The target is a STAS/SEC14 domain-containing protein from Hymenobacteraceae.

Target sequence: MNIFHNSFIKLDYEPTTDVLSVNMPTVNVVNMSEVKHTLEIIVEHVRSYDVKRLLVDARKTEIEIDEDIYTAIVSEFSRSLMATRLQKVARIVSSSTVRENVVKKVYGENKLTLEFKNFTDIAPAMEWLVQRER

Starting nanobody, numbered sequentially along the chain: QVQLVESGGGLVQAGASLRLSCAASGSGLDSILALFGWYRQAPGKQRELVAAILAKSGTSNYADSVKGRFTISRDRAKNMVYLQMNSLKPEDTAVYYCNFDGDFFKSGRESWGQGTQVTVSS

Computed backbone of the complex, before any changes:
């Protein structure tokens, strides 16, 4: 069910699986204000819908800014998500060694109950997200 | 909050140069994610981004229509942001606005100046 969209993102929420899905835009200096706003919208919807599982589709996302700037963006977003009741984040990527290192570093350093995993396809990402354990 | 005052607009002939200035005051002007921008709006058109610069790193980028002709820069000591506009064309005629976009997850993140008119005659 689509619960938000604008020219940059769509948020789709599935209540039966408690999965919020988003397609992430390309990040560069020209669109950075819009990216910041987009990340705030995602966190606001995670909080207001009490979302437990987030699917981030970054397959078409290009990172056209320096690594330290991107690290700061990912750090603030991760910190904000960890202030919600979110439990799992699945990220779908196409490829990018530098971008992958930044995201892994940020999530490793935050040491919270939030589980994070990268995937290359949507089906295994969804399978992992909805997996019931114990 | 952050306040912005633009200056340097005017009437010039095509091919001329002009330098816009934006005086910034307030807190958070040097955060790693703080961003200054120049936008413009021509009559009957939507406001569009012209150039942007990260406050701390100085990394900048430009709209395709101005790349190679316009340069954004910042003087951190004076809290000034500049737009050097060279090889001006009639289609550059617009009101130019300075913009500041601050840290994540705070209300009142963006601030706008009142604008300065640039008119380029043929």
């Amino acid at each position: 069910m689509n619960i938000f969209h604008n020219s940059f993102i769509k948020l789709d929420y599935e209540p039966t699986t408690d999965v919020l899905s988003v397609n992430m835009p390309t990040v560069n200096v020209v669109n950075m204000s819009e990216v910041k706003h987009t990340l705030e919208i995602i966190v606001e919807h995670v909080r207001s819908y009490d979302v437990k599982r987030l699917l981030v589709d970054a397959r078409k996302t290009e990172i056209e800014i320096d690594e330290d700037i991107y690290t700061a963006i990912v750090s603030e977003f991760s910190r904000s998500l960890m202030a919600t009741r979110l439990q799992k984040v699945a990220r779908i990527v196409s490829s990018s060694t530098v971008r992958e290192n930044v995201v892994k570093k940020v999530y490793g350093e935050n040491k919270l109950t939030l589980e994070f995993k990268n995937f290359t396809d949507i089906a295994p990402a969804m399978e992992w997200l909805v997996q019931r354990e114990r | 909050q952050v306040q912005l005052v633009e200056s340097g607009g005017g009437l010039v002939q095509a091919g001329a140069s002009l330098r816009l200035s934006c005086a910034a005051s307030g807190s958070g002007l040097d955060s790693i994610l703080a961003l200054f921008g120049w936008y413009r709006q021509a009559p009957g058109k939507q406001r569009e981004l012209v150039a942007a610069i990260l406050a701390k790193s100085g990394t900048s980028n430009y709209a395709d229509s101005v790349k190679g002709r316009f340069t954004i820069s910042r003087d951190r000591a004076k809290n000034m942001v500049y737009l050097q506009m060279n090889s001006l064309k009639p289609e550059d005629t617009a009101v130019y606005y300075c913009n500041f976009d601050g840290d994540f997850f705070k209300s009142g993140r963006e601030s706008w100046g009142q604008g300065t008119q640039v008119t380029v005659s043929s």

All structures here, and all verdicts on binding, are computed rather than measured.

## Variant 1: Ala52 and Phe105

Problem: The binder's Ala52, in CDR2, grazes target Val29, while its CDR3 residue Phe105 lies against helical target residues including Leu39, Val43 and Phe77. How is binding affected by arginine in place of Ala52 and leucine in place of Phe105?

Solution: Very negatively, the prediction says, and no reliable pose emerges. Leucine may underfill the phenylalanine's site, or arginine may crowd Val29.

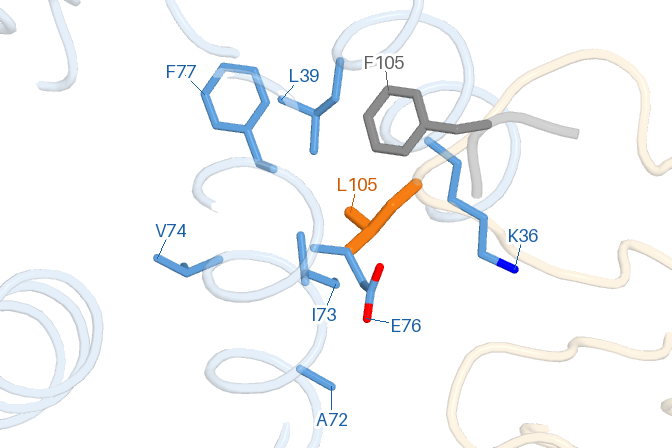
Leucine in place of Phe105, overlaid on the earlier pose near target Leu39 and Phe77, with the old side chain gray, the new one orange and target residues blue. These views use one predicted model apiece and draw its polar contacts as dashes; the text follows the consensus of the predictions, so the two can differ.

## Variant 2: Thr59 and Phe104

Problem: The binder's Thr59 touches target Val29, and its Phe104 meets target Lys36, Leu39, Ile73 and Glu76. Keep or cut serine in place of Thr59 with leucine in place of Phe104?

Solution: Cut; predicted binding worsens sharply, and the binder's position becomes uncertain. Both mutations trim nonpolar surface, though size alone may not explain the loss.

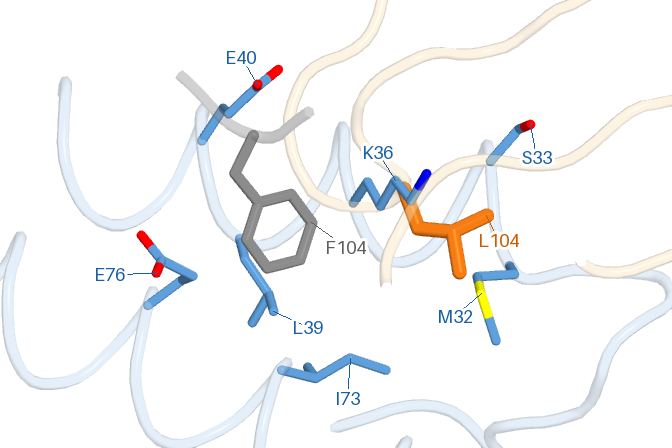
Leucine in place of Phe104, overlaid on the earlier pose near target Lys36 and Ile73.

## Variant 3: Asn61 and Phe105

Problem: The binder's Asn61 rests on target loop residues Val29 and Val30, and its Phe105 on the helices. Should we prioritize lysine in place of Asn61 with arginine in place of Phe105?

Solution: No; predicted binding falls, with no dependable pose. Both mutations bring charge to largely nonpolar surfaces, where shedding water is probably costly.

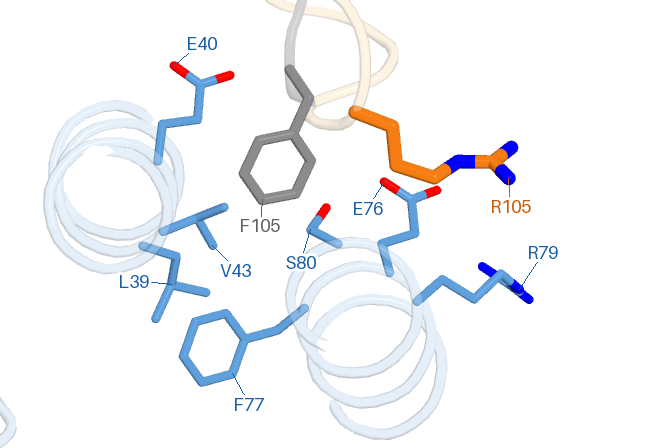
Arginine in place of Phe105, with target Leu39, Val43 and Phe77.

## Variant 4: Leu35 and Arg109

Problem: The binder's Leu35, in CDR1, skims the target around Met32, and its Arg109, in CDR3, forms a salt bridge with target Glu40. Would serine in place of Leu35 and lysine in place of Arg109 strengthen binding?

Solution: No, it is predicted to weaken greatly, leaving the pose unresolved. Lysine keeps the charge but may miss arginine's reach, while serine could leave a gap.

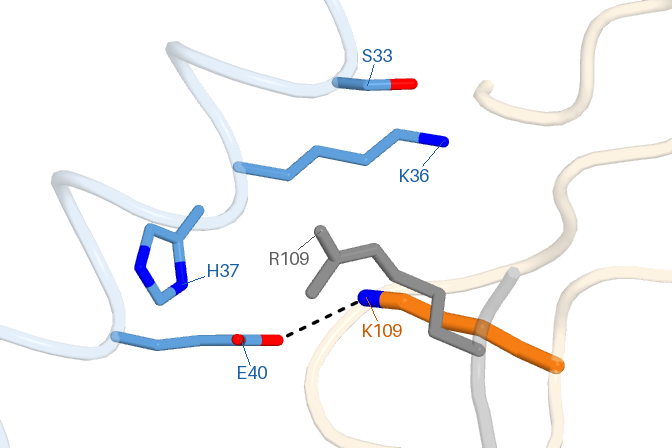
Lysine in place of Arg109, with target Lys36 and Glu40.

## Variant 5: Leu54 and Phe104

Problem: The binder's Leu54, in CDR2, touches target Met32 and Ile69, while its Phe104 reaches target Leu39 and Ile73. Suppose we put isoleucine in place of Leu54 and valine in place of Phe104. What happens?

Solution: Predicted binding improves, making this the best design so far. Ile54 adds target Val29 to its contacts, Val104 meets target Lys36, Glu40 and Glu76, and binder Asp101 gains a salt bridge to Lys36. These beta-branched side chains may seat the loops better, though neither can be credited alone.

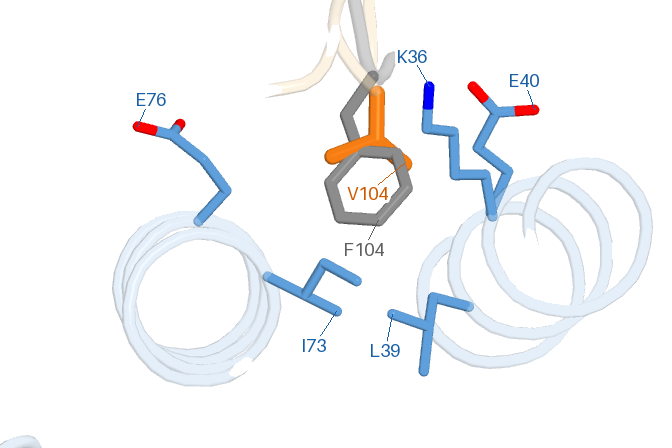
Valine in place of Phe104, with target Lys36, Glu40 and Glu76.

## Variant 6: Ser57, Asn61 and Val104

Problem: The binder's Ser57 brushes target Asp66, its Asn61 meets target Val29 and Val30, and its Val104 leans on the helices. Would asparagine in place of Ser57, methionine in place of Asn61 and asparagine in place of Val104 disrupt binding?

Solution: Yes, severe disruption is predicted, with no trustworthy pose. Making position 104 polar is one plausible cause.

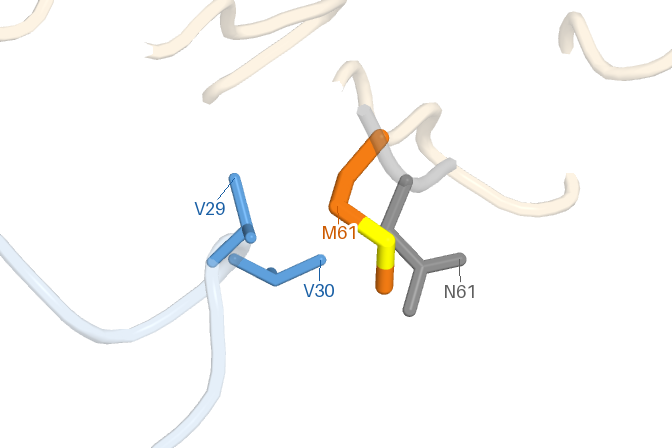
Methionine in place of Asn61, with target Val29 and Val30.

## Variant 7: Thr59, Val104 and Arg109

Problem: The binder's Thr59 now only grazes the target, while its Val104 and Arg109 both contact target Lys36 and Glu40. How is binding affected by asparagine in place of Thr59, phenylalanine in place of Val104 and glycine in place of Arg109?

Solution: Predicted binding drops steeply, and the binder cannot be placed reliably. The starting design accommodates Phe104, so suspicion falls more on losing arginine's salt bridge.

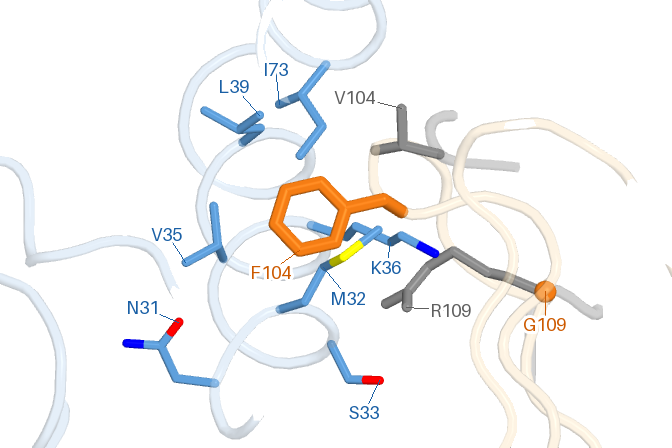
Phenylalanine in place of Val104 and glycine in place of Arg109, overlaid on the earlier pose near target Lys36.

## Variant 8: Asp101 and Arg109

Problem: The binder's Asp101 pairs with target Lys36, and its Arg109 with target Glu40. Keep or cut glycine in place of Asp101 with methionine in place of Arg109?

Solution: Cut; modelled binding is far worse and the pose unclear. Neither replacement can form a salt bridge, which likely leaves both target charges without partners.

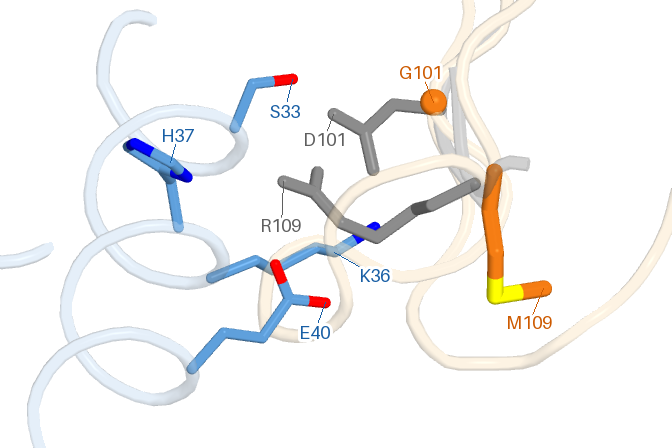
Glycine in place of Asp101 and methionine in place of Arg109, overlaid on the earlier pose near target Lys36 and Glu40.

## Variant 9: Ile32 and Arg109

Problem: The binder's Ile32, in CDR1, covers target Ile69 and Ala72, while its Arg109 bridges to target Glu40. Should we prioritize asparagine in place of Ile32 with lysine in place of Arg109?

Solution: No; expected binding falls a long way, without a convincing pose. Asparagine probably suits that nonpolar patch poorly, and lysine may compound the loss.

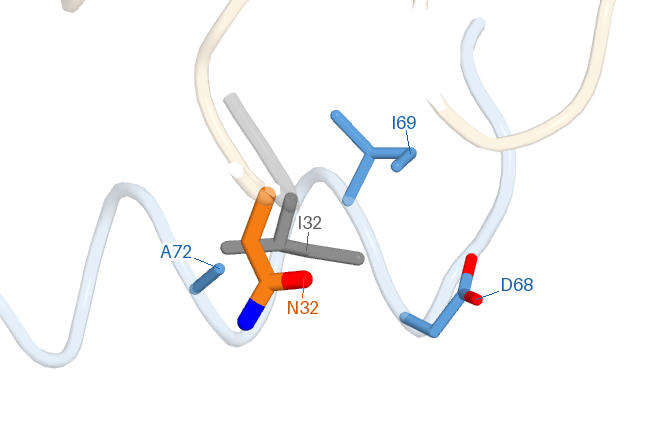
Asparagine in place of Ile32, overlaid on the earlier pose near target Ile69 and Ala72.

## Variant 10: Ser60 and Asn99

Problem: The binder's Ser60 just reaches target Val29, and its Asn99 has no consistent target contact. Would tyrosine in place of Ser60 and tryptophan in place of Asn99 strengthen binding?

Solution: No, it is predicted to be much weaker, with no settled pose. The contacts do not explain this, although bulky rings might distort the binder's loops.

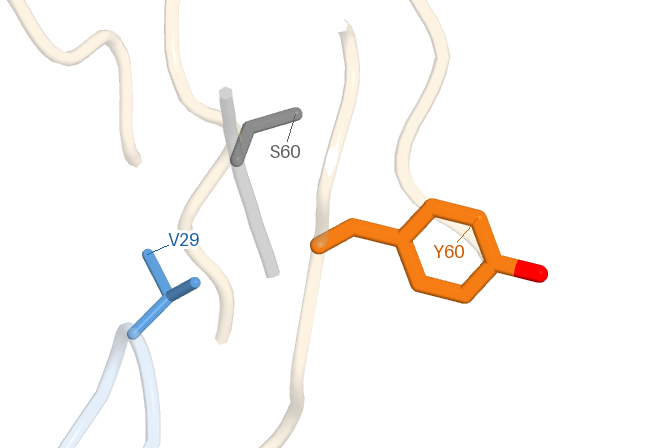
Tyrosine in place of Ser60, with target Val29.

## Variant 11: Leu33 and Ile54

Problem: The binder's Leu33 sits on target Ala72 and Ile73, and its Ile54 on target Val29, Met32 and Ile69. Suppose we introduce isoleucine in place of Leu33 and valine in place of Ile54. What happens?

Solution: Predicted binding weakens. Ile33 keeps leucine's contacts and adds packing against target Lys36, but Val54 loses Met32. Binder Ile32, Ala52 and Val104 also lose contacts, suggesting a looser fit even though Ile32 picks up target Asp68.

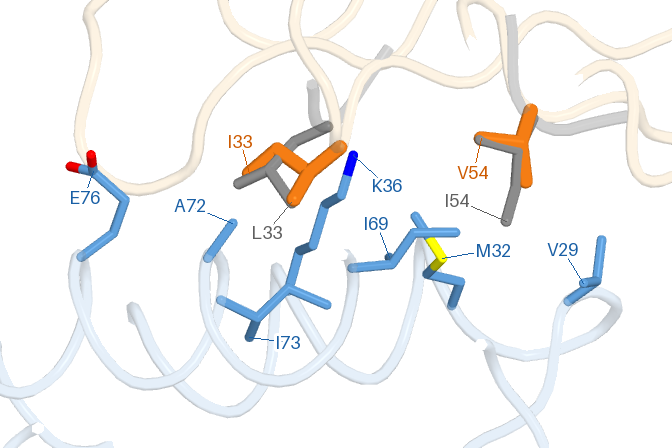
Isoleucine in place of Leu33 and valine in place of Ile54, with target Met32, Ile69 and Ile73.

## Variant 12: Leu33 and Asn99

Problem: The binder's Leu33 contacts target Ala72 and Ile73 and makes a backbone hydrogen bond with target Lys36; its Asn99 makes no lasting contact. Would arginine in place of Leu33 and serine in place of Asn99 disrupt binding?

Solution: Yes, heavily, according to the prediction, and no clear pose remains. Arginine may be repelled by Lys36, or Asn99 may help shape CDR3.

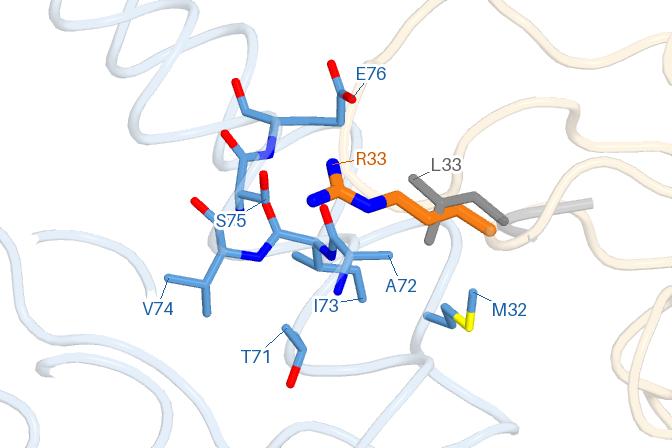
Arginine in place of Leu33, overlaid on the earlier pose near target Ala72 and Ile73.

## Variant 13: Ala52 and Asn61

Problem: The binder's Ala52 and Asn61 both touch target Val29, and Asn61 also reaches target Val30. How is binding affected by valine in place of Ala52 and alanine in place of Asn61?

Solution: Positively, in the prediction, so both join the best design so far. Each contacts Val29, which probably favors the more nonpolar pair. Binder Ile32 gains target Asp68, though binder Arg109 now sits near the like charge of target Lys36.

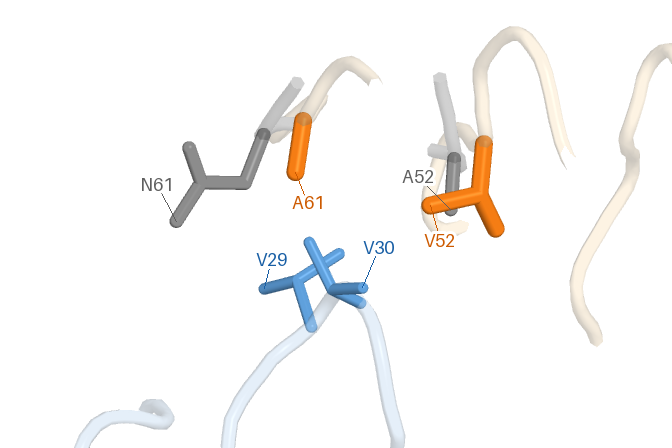
Valine in place of Ala52 and alanine in place of Asn61, with target Val29 and Val30.

## Variant 14: Leu33, Lys56 and Lys106

Problem: The binder's Leu33 lies on target Ala72 and Ile73, its Lys56 has no stable contact, and its Lys106 grazes target Glu40. Keep or cut glutamate in place of Leu33, arginine in place of Lys56 and serine in place of Lys106?

Solution: Keep; predicted binding improves, and all three carry forward. Glu33 retains leucine's contacts, while Arg56 and Ser106 make no steady ones. Binder Val104 gains target Ile73 and binder Glu110 hydrogen-bonds to target Ser33, though binder Ile32, Leu35 and Asp101 give up contacts. A less positive binder may suit target Lys36, but the cause is not isolated.

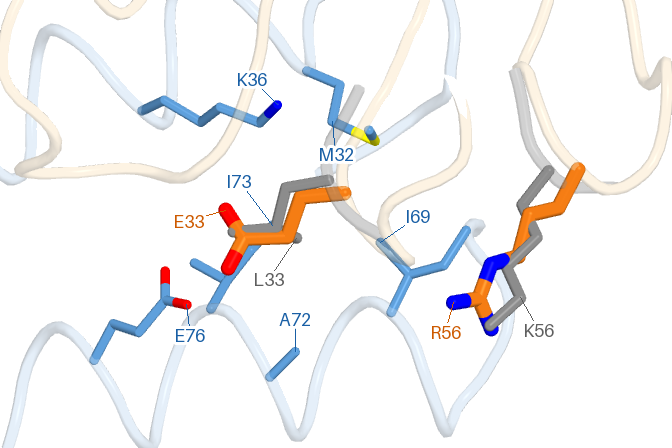
Glutamate in place of Leu33 and arginine in place of Lys56, with target Lys36, Ala72 and Ile73.

## Variant 15: Ile32 and Asp101

Problem: The binder's Ile32 touches target Asp68 and Ile69, and its Asp101 bonds with target Ser33 and Lys36. Should we prioritize glutamine in place of Ile32 with asparagine in place of Asp101?

Solution: No; computed binding plunges and the pose is uncertain. Asparagine keeps aspartate's shape without its charge, and glutamine makes a nonpolar contact polar; either could be responsible.

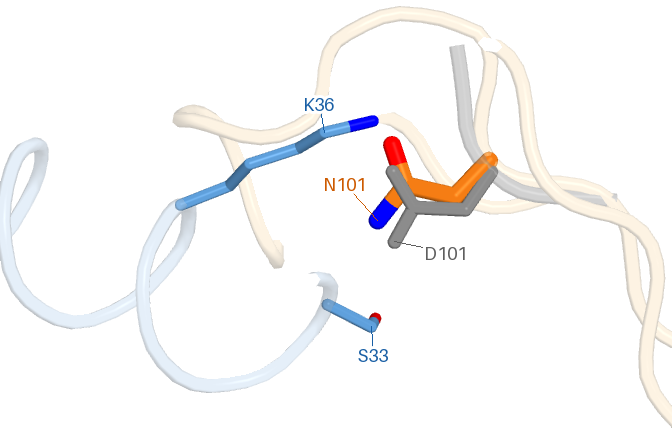
Asparagine in place of Asp101, overlaid on the earlier pose near target Ser33 and Lys36.

## Variant 16: Glu33 and Asp101

Problem: The binder's Glu33 rests on target Ala72 and Ile73, while its Asp101 engages target Ser33 and Lys36. Would threonine in place of Glu33 and valine in place of Asp101 strengthen binding?

Solution: No, predicted binding is far weaker. Thr33 adds hydrogen bonds to target Lys36 and Glu76, but Val101 merely touches Ser33, losing both hydrogen bond and salt bridge. Those losses, with reduced packing at binder Ile32, Val104 and Phe105, seem to outweigh the gains.

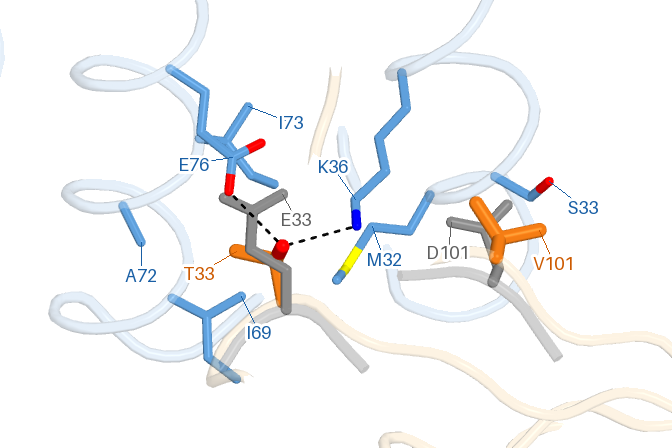
Threonine in place of Glu33 and valine in place of Asp101, with target Ser33, Lys36 and Glu76.

## Variant 17: Val104 and Phe105

Problem: The binder's Val104 and Phe105 together cover target Leu39, Val43, Ile73 and Phe77. Suppose we put threonine in place of Val104 and tyrosine in place of Phe105. What happens?

Solution: Binding is expected to weaken drastically, and no reliable complex appears. Each mutation introduces a hydroxyl, probably hard to bury against this greasy surface.

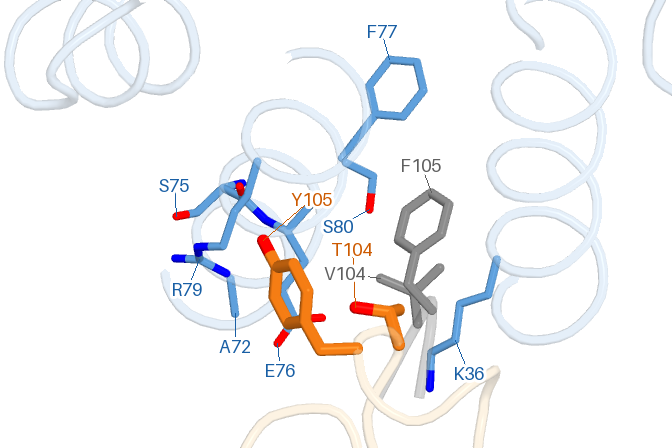
Threonine in place of Val104 and tyrosine in place of Phe105, overlaid on the earlier pose near target Glu76 and Phe77.

## Variant 18: Glu33 and Arg109

Problem: The binder's Glu33 meets target Ala72 and Ile73, and its Arg109 pairs with target Glu40. Would phenylalanine in place of Glu33 and lysine in place of Arg109 disrupt binding?

Solution: Yes, the predicted loss is large. Phe33 adds contact with target Glu76, but Lys109 has no steady hold on the target, and binder Gly102 and Val104 lose contacts with target Lys36. Positive charge alone seems insufficient at 109, although removing Glu33 may also matter.

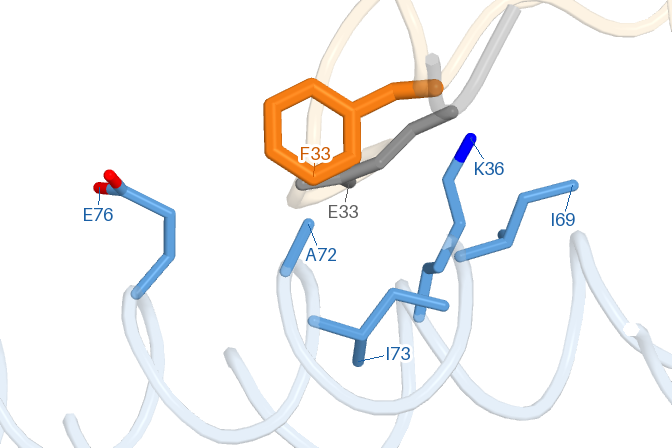
Phenylalanine in place of Glu33, with target Ala72, Ile73 and Glu76.

## What the predictions favor

The best design overall is variant 14, which includes the mutations of variants 5 and 13 and is predicted to bind far better than the starting nanobody.

Final sequence: QVQLVESGGGLVQAGASLRLSCAASGSGLDSIEALFGWYRQAPGKQRELVAVIIARSGTSAYADSVKGRFTISRDRAKNMVYLQMNSLKPEDTAVYYCNFDGDVFSSGRESWGQGTQVTVSS

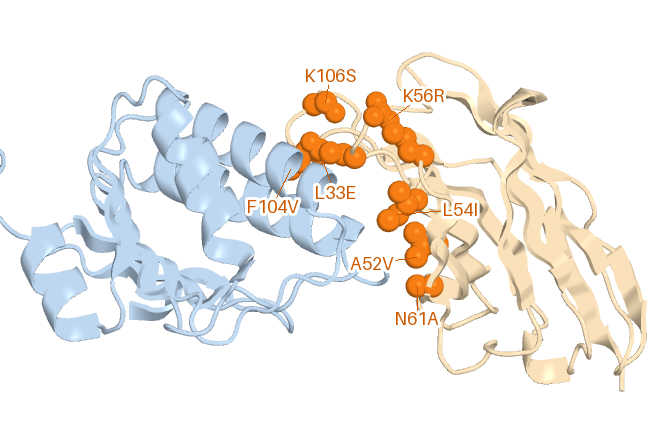
The final complex, with the target pale blue, the binder pale orange and side chains that differ from the start as orange spheres.

The predictions favor a CDR3 that combines nonpolar packing with matched charges. Binder Val104 and Phe105 cover the target's helices, while binder Asp101 pairs with target Lys36 and binder Arg109 with target Glu40. In CDR2, they favor aliphatic Val52, Ile54 and Ala61 around target Val29. In CDR1, they favor nonpolar Ile32 against target Ile69, and accept leucine or glutamate at binder position 33.

Because mutations always come in groups here, individual preferences remain inferences. Still, the predictions argue against polar side chains at binder positions 32 and 104, added bulk at 60 and 99 together, and replacing Asp101, Phe105 or Arg109, even with close relatives such as asparagine, tyrosine and lysine.